# Designing an antibody Fv against Hfq

The target is the RNA chaperone Hfq from Thermoanaerobaculum: MENNQQKPSMDVQDSFLATLRREGKPVFVYLLTGKRLTGFIKRFDRYCLVVESHGQEHLVFKHAVASLCLARGEGEGGS

The starting Fv, numbered sequentially along each chain: VH: EVQLVESGGGLVQPGGSLRLSCAASGFTSTYFRMHWVRQAPGKGLEWVASIKLVNGKTSYADSVKGRFTISADTSKNTAYLQMNSLRAEDTAVYYCARDDLYESDTGVVFFLAYWGQGTLVTVSS VL: DIQMTQSPSSLSASVGDRVTITCRASQSISSNYLAWYQQKPGKAPKLLIYSASNLQSGVPSRFSGSRSGTDFTLTISSLQPEDFATYYCQQSANGPRRTFGQGTKVELK

Co-folded model of the target and the binder:
Amino acid sequence: MENNQQKPSMDVQDSFLATLRREGKPVFVYLLTGKRLTGFIKRFDRYCLVVESHGQEHLVFKHAVASLCLARGEGEGGS
Amino acid sequence: EVQLVESGGGLVQPGGSLRLSCAASGFTSTYFRMHWVRQAPGKGLEWVASIKLVNGKTSYADSVKGRFTISADTSKNTAYLQMNSLRAEDTAVYYCARDDLYESDTGVVFFLAYWGQGTLVTVSS
Amino acid sequence: DIQMTQSPSSLSASVGDRVTITCRASQSISSNYLAWYQQKPGKAPKLLIYSASNLQSGVPSRFSGSRSGTDFTLTISSLQPEDFATYYCQQSANGPRRTFGQGTKVELK
């Protein structure tokens, strides 16, 4: 029985981005300029995101990002 | 750049079957739905079916439920409509359409931004 | 199910006229779920207006959309020869389902 004395460490950024990429859900990416890019996380690394918006991929440098969040898909479920 | 091309239409007798294809190009995401929308001669648009590419979830209009099956091959970026037990009232131009996302106040919404040119299905004896 | 009723079913107008088409949902829907499409004879539909009032890219500014109460309105401020078409409203408030109005045919007088 292997001893796991230390909890697995998950980078919050990596976990969040990986989930969004895997699920392919739309996101809002808020830039430091105050502008917002809306689309899908396609790839990312330590420095960059690739966001697809309206069929076009955008290379976004992480240092230009203020925040990002899930853009809820309206009409996906009944209400 | 973005294109949808339908194929597989033709003349078929009542009770027969046809399989329509919609080949898509210029798309990289699977979160969108592919839709079939039909238009009988001289009539309006009628939504028929959709499939969410990312999870394969389907939905059908009541008029075709149990007779039509929508499917997709995401590796080929192609949607299909298998039409069985065809009736005269199924005679129409069948359009393939695809969602795009648009911003709303609270999130995103989806509208049919991309359309093929349609394929004619005629059900006649 | 949400039904969409358009009026008028057809109209005749001259170049330069202001044209107004209305669409009413059988139950209240958010403006976020309402779209307008243009279809020219022998062609596929084209998205004009999304979320009731926003112009799709490449659509001329003479097209506009608005809402008053339960009625959604498409307006063409100055009709052009290329605007002869049938116009459809469409709702997407019912999940994956899409419901179109019956259409409004705009003919040149």

All structures and binding outcomes described here are computational predictions, not measurements.

## 1. VL Y33->K and VL N94->R

The first candidate adds positive charges to CDR-L1 and CDR-L3. The starting Fv has no reliable placement on Hfq, so neither old residue has contacts to describe.

The predicted effect is neutral, and the start remains the parent sequence. The candidate cannot be placed reliably either.

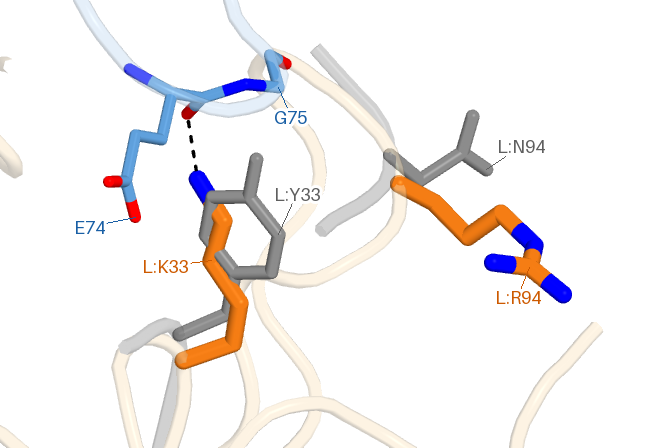
VL Y33->K and VL N94->R, with old side chains in gray, new ones in orange, and Hfq E74 and G75 in blue. Dashes in these pictures mark polar contacts in a single prediction; the text follows the consensus of the predictions, so the two can differ.

## 2. VH L101->W and VH T106->Q

Two CDR-H3 side chains, neither with definable contacts so far, become larger.

The result is a predicted gain, and this candidate becomes the parent sequence. A defined complex emerges: VH W101 lies against Hfq T38, F40, S53 and H54, while VH Q106 only grazes Hfq F28 and R72. The broad indole ring may help seat the loop, though the two changes are not tested separately here.

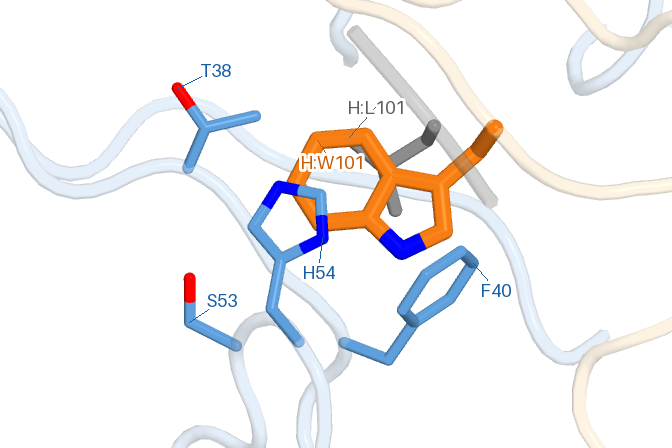
VH L101->W beside Hfq T38, F40, S53 and H54.

## 3. VH W101->L and VH D105->W

Leucine returns in place of the tryptophan covering Hfq T38, F40, S53 and H54. A new tryptophan replaces VH D105, which brushes Hfq R36.

This candidate underperforms in silico and is dropped. Its placement is uncertain, so the contacts cannot show which change is responsible.

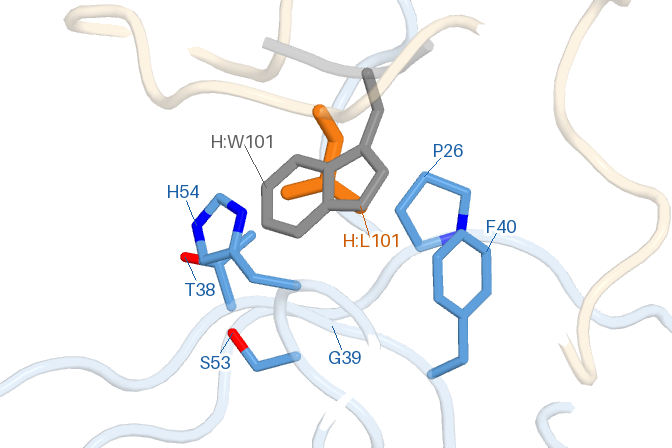
VH W101->L with Hfq P26, T38, F40, S53 and H54.

## 4. VH V108->Y

In CDR-H3, VH V108 rests against Hfq P26 and A71 and forms a backbone-to-backbone hydrogen bond with Hfq R72.

Tyrosine here is expected to hurt, so valine stays. The ring keeps those interactions and adds packing against Hfq R72 and G73, but VH W101 loses Hfq S53. A bulky side chain may alter how the loop sits, even while touching more of the target.

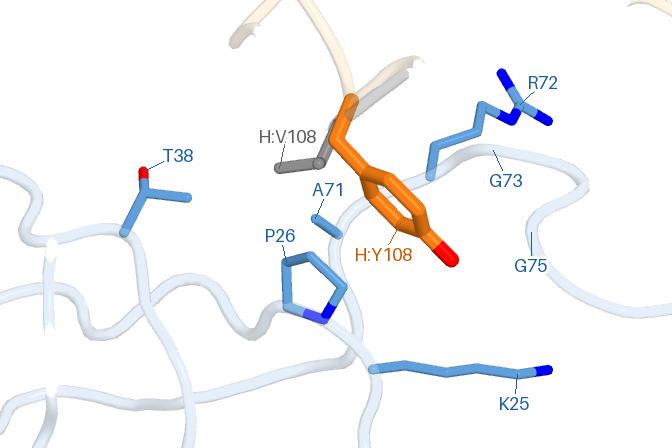
VH V108->Y among Hfq P26, A71, R72 and G73.

## 5. VH Y31->F

This change removes the hydroxyl from a CDR-H1 ring that contacts Hfq F40 and E52.

The candidate is predicted to bind better and becomes the parent sequence. VH F31 keeps both contacts and also reaches Hfq G24 and K42. Without a polar tip to accommodate, the ring probably settles more closely against this surface.

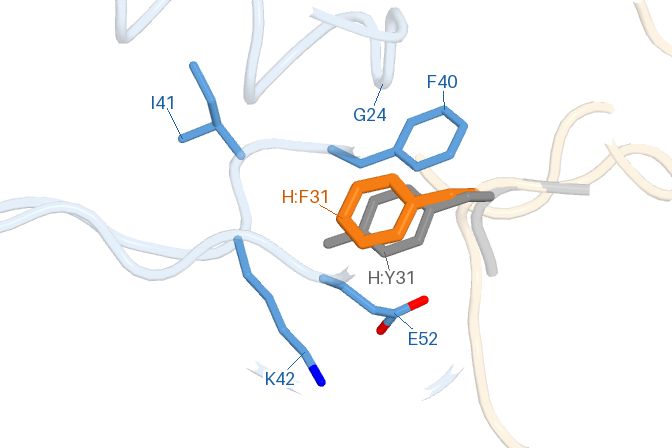
VH Y31->F with Hfq G24, F40, K42 and E52.

## 6. VH G107->F and VH F110->I

In CDR-H3, VH G107 lightly touches Hfq F28, A71 and R72, while VH F110 lies against Hfq F40 and E74.

Together the changes give a predicted loss, and neither is kept. VH F107 contacts Hfq R72, but VH I110 retains only Hfq E74. VH W101 also loses Hfq F40, although VH F32 picks it up and VH N55 gains a hydrogen bond to the Hfq R22 backbone. Disturbed aromatic packing is one possible cause, and losing glycine's flexibility is another.

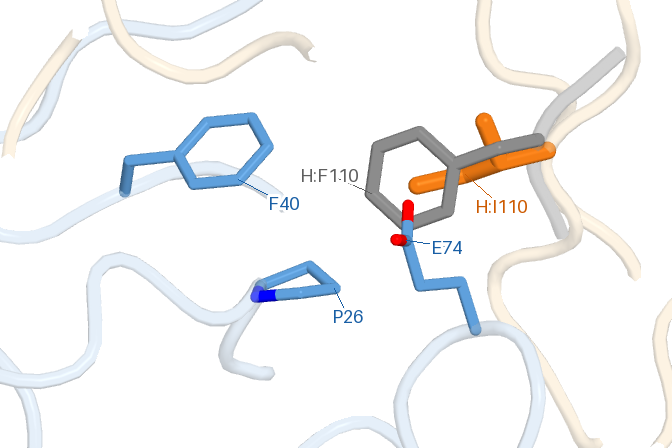
VH F110->I near Hfq P26, F40 and E74.

## 7. VH Q106->T

The original threonine replaces a glutamine that just brushes Hfq R72.

Predicted binding is essentially unchanged, and the parent sequence keeps glutamine. Threonine skims Hfq F28 and R72, while VL Y33 trades packing against Hfq E74 for a hydrogen bond to the Hfq G73 backbone. This tolerance suggests that tryptophan was the more important change in candidate 2.

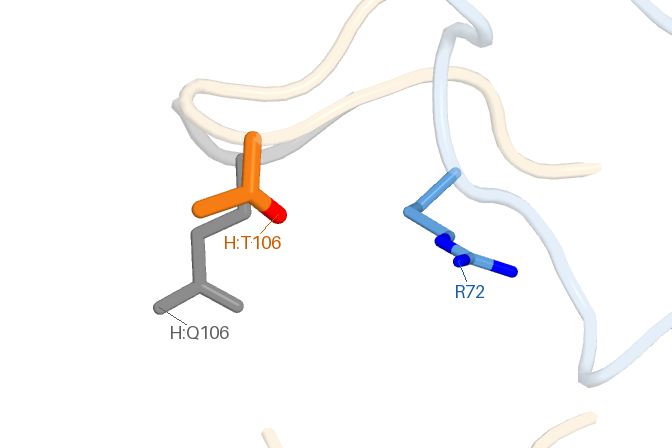
VH Q106->T next to Hfq R72.

## 8. VH D100->N and VH W101->L

One change neutralizes VH D100, which has no persistent target contact. The other shrinks VH W101, which now touches Hfq T38, F40 and H54.

The predicted effect is positive, and both changes enter the parent sequence. VH N100 makes no lasting contact either, and VH L101 keeps Hfq T38 and F40. Elsewhere, VH F27 meets Hfq E52, VH F32 meets Hfq F40, and VH E103 gains a hydrogen bond to Hfq H54.

The same leucine accompanies a loss in candidate 3, so context matters. Removing the neighboring charge may favor a loop shape in which leucine is sufficient, although asparagine is not tested alone.

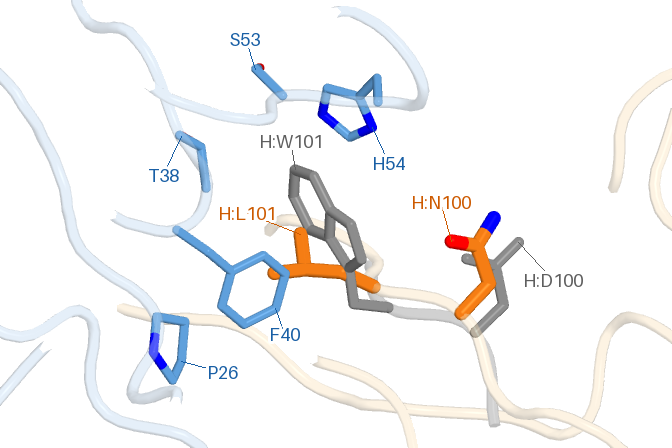
VH D100->N and VH W101->L with Hfq T38, F40, S53 and H54.

## 9. VH T30->I

A hydrophobic side chain replaces a CDR-H1 threonine that makes no sustained contact with Hfq.

The candidate performs about like the parent sequence in silico and is not adopted. Isoleucine also fails to engage the target, which probably explains the indifference.

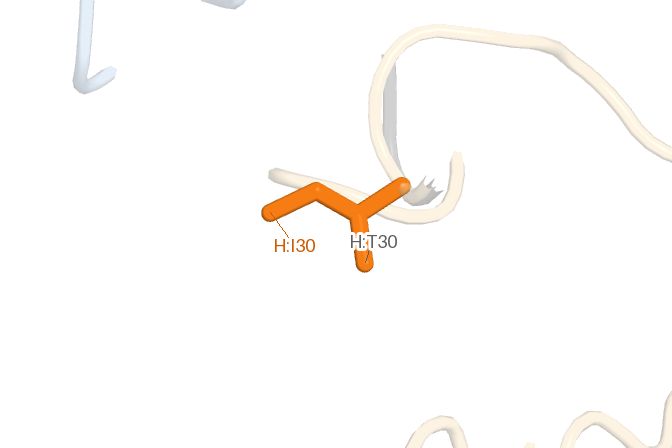
VH T30->I, with no Hfq residue close enough to draw.

## 10. VH E103->Y and VH V108->L

VH E103 forms a salt bridge with Hfq R36, and both packs against and hydrogen-bonds to Hfq T38 and H54. VH V108 now sits against Hfq P26, F28 and A71, pairing its backbone with those of Hfq R72 and E74.

A large predicted loss follows, and the pair is discarded. No dependable complex remains. Tyrosine cannot form the salt bridge, and leucine may fit the valine site poorly, so either could be responsible.

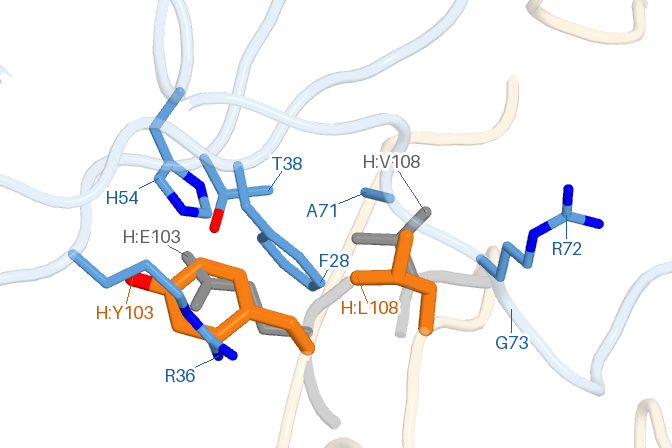
VH E103->Y and VH V108->L with Hfq F28, R36, T38, H54, A71 and R72.

## 11. VH K57->R

This change preserves the positive charge of a CDR-H2 residue with no stable target contact.

It is expected neither to help nor to hurt, and lysine stays. Arginine makes glancing contact with Hfq E23 and G78, apparently too little to matter.

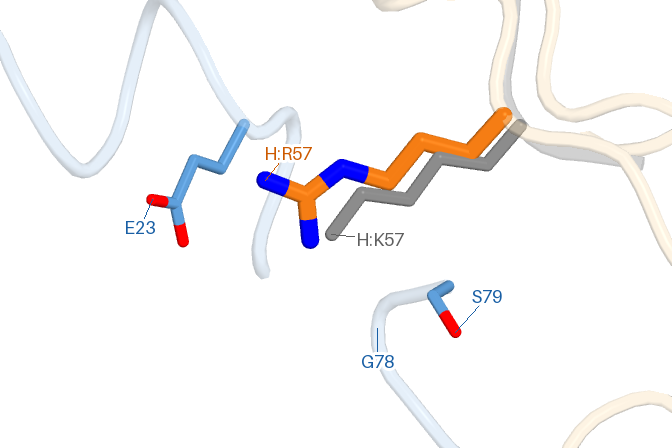
VH K57->R near Hfq E23, G78 and S79.

## 12. VH T30->I and VL N94->Q

The CDR-H1 isoleucine is now paired with a longer amide in CDR-L3. Neither old residue consistently touches Hfq.

The prediction stays about level, and the parent sequence stands. Neither new residue engages Hfq, suggesting that both positions lie outside the working interface.

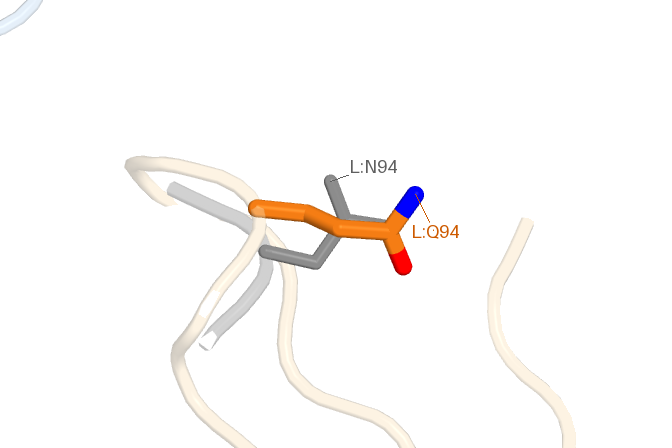
VL N94->Q, with no Hfq residue within drawing distance.

## 13. VH L101->G and VH V108->T

Glycine removes the side chain contacting Hfq T38 and F40. Threonine keeps roughly the shape of valine but introduces a hydroxyl at the position facing Hfq P26, F28 and A71.

This candidate is predicted to bind far worse and is set aside. The Fv can no longer be placed with confidence. Losing nonpolar surface at two sites is a plausible cause, and glycine may also loosen the loop.

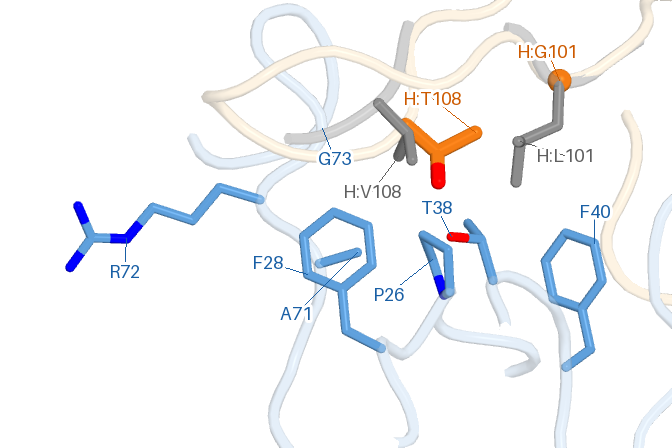
VH L101->G and VH V108->T laid onto the parent's pose, with Hfq P26, F28, T38, F40 and A71.

## 14. VH V108->S

Here the valine alone changes, at its site against Hfq P26, F28 and A71, where it makes backbone hydrogen bonds to Hfq R72 and E74.

The predicted effect is strongly negative, so valine is retained. Serine holds no lasting contact, and the Fv shifts: VH F27 loses Hfq E52 and G55, and VH F31 loses Hfq E52. Serine has the same backbone groups as valine, so valine's hydrophobic fit and preference for an extended backbone probably hold those groups in register.

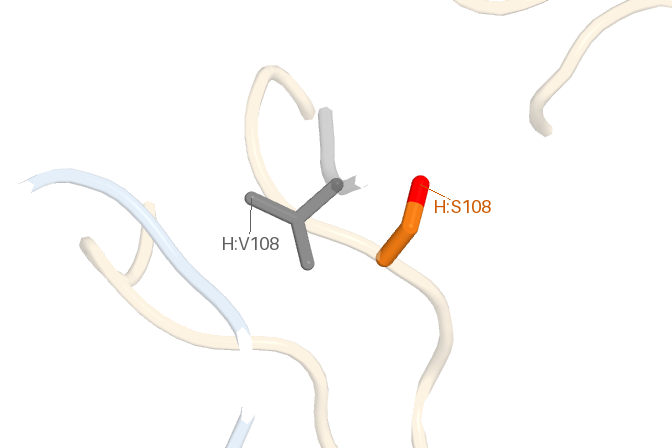
VH V108->S with the old binder laid onto the new pose and no Hfq residue near enough to draw.

## 15. VH L101->N and VH V108->F

A polar amide replaces the leucine on Hfq T38 and F40, and an aromatic ring replaces the valine on Hfq P26, F28 and A71.

In silico, the candidate underperforms by a wide margin and is not kept. VH N101 only grazes Hfq H54. VH F108 contacts Hfq P26, T38, G39, F40 and H54, leaving Hfq F28 and A71 and keeping only the backbone bond to Hfq R72.

VH R33 gains a salt bridge to Hfq E74 and VH Q106 engages Hfq R72, but VH F27 and F32 lose target packing. The ring seems to move into the space leucine vacates, rearranging the interface at a cost to CDR-H1.

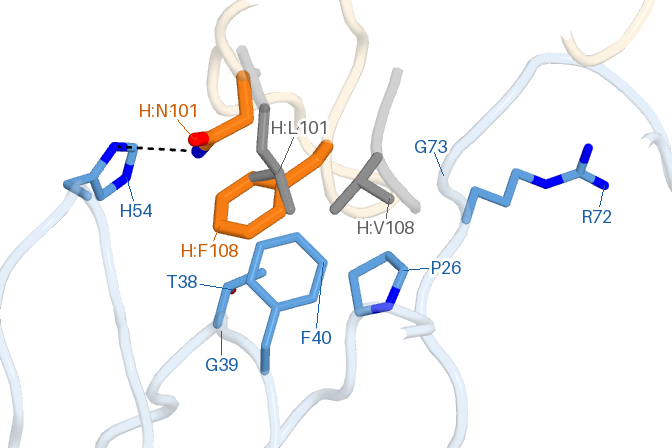
VH L101->N and VH V108->F with Hfq P26, T38, F40, H54 and R72.

## 16. VH F31->V and VL G95->H

VH F31 spans Hfq G24, F40, K42 and E52, while VL G95 in CDR-L3 skims Hfq G75 and E76.

The pair is expected to hurt, and the parent sequence is retained. VL H95 lies more fully against Hfq G75 and E76, but VH V31 reaches only Hfq F40, and VH L101 loses Hfq T38. Valine is probably too short to replace the ring, though histidine may share the blame.

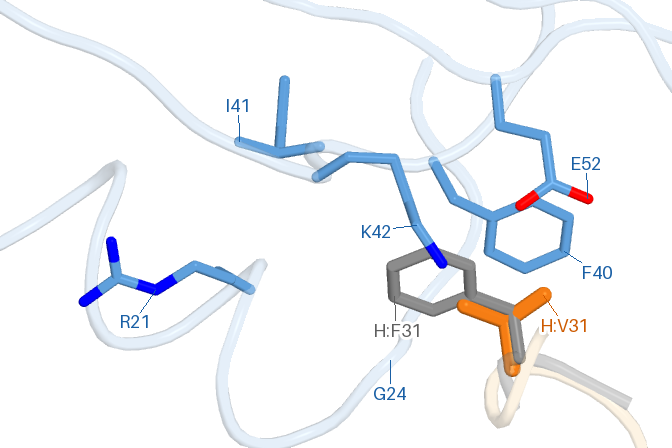
VH F31->V with Hfq G24, F40, K42 and E52.

## The final design and what Hfq wants from a binder

The best design overall is candidate 8: VH: EVQLVESGGGLVQPGGSLRLSCAASGFTSTFFRMHWVRQAPGKGLEWVASIKLVNGKTSYADSVKGRFTISADTSKNTAYLQMNSLRAEDTAVYYCARDNLYESDQGVVFFLAYWGQGTLVTVSS VL: DIQMTQSPSSLSASVGDRVTITCRASQSISSNYLAWYQQKPGKAPKLLIYSASNLQSGVPSRFSGSRSGTDFTLTISSLQPEDFATYYCQQSANGPRRTFGQGTKVELK

It carries VH Y31->F, VH D100->N and VH T106->Q, with VH L101 back to its starting identity. Its modelled interface is confident, and it is predicted to bind far better than the start.

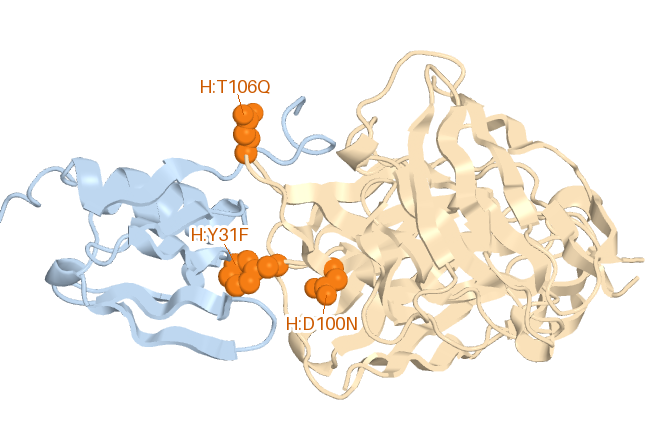
The final complex, with Hfq in pale blue, the Fv in pale orange and side chains that differ from the start as orange spheres.

The predictions favor a compact hydrophobic anchor, VH V108, against Hfq P26, F28 and A71, with its backbone paired to Hfq R72 and E74. They also favor nonpolar packing around Hfq F40 from VH F31, F32, L101 and F110. Phenylalanine is preferred to tyrosine at VH 31, while VH 101 accommodates leucine or tryptophan depending on context. The best design pairs that leucine with a neutral VH N100.

Polar contacts surround this core. VH E103 pairs with Hfq R36 and hydrogen-bonds to Hfq T38 and H54, and VH R33 pairs with Hfq E76. Further hydrogen bonds join VH S29 to Hfq E52, VH K52 to the backbone of Hfq E23 and G24, and VL N32 and Y33 to Hfq E74. None of these is tested individually.

The predictions argue against serine or tyrosine at VH 108, and every paired change that replaces this valine also loses. With less certainty, because the changes come in pairs, they disfavor glycine or asparagine at VH 101, removing the charge at VH 103, and giving up the rings at VH 31 and 110. The changes tried at VH 30, VH 57 and VL 94 offer no predicted gain.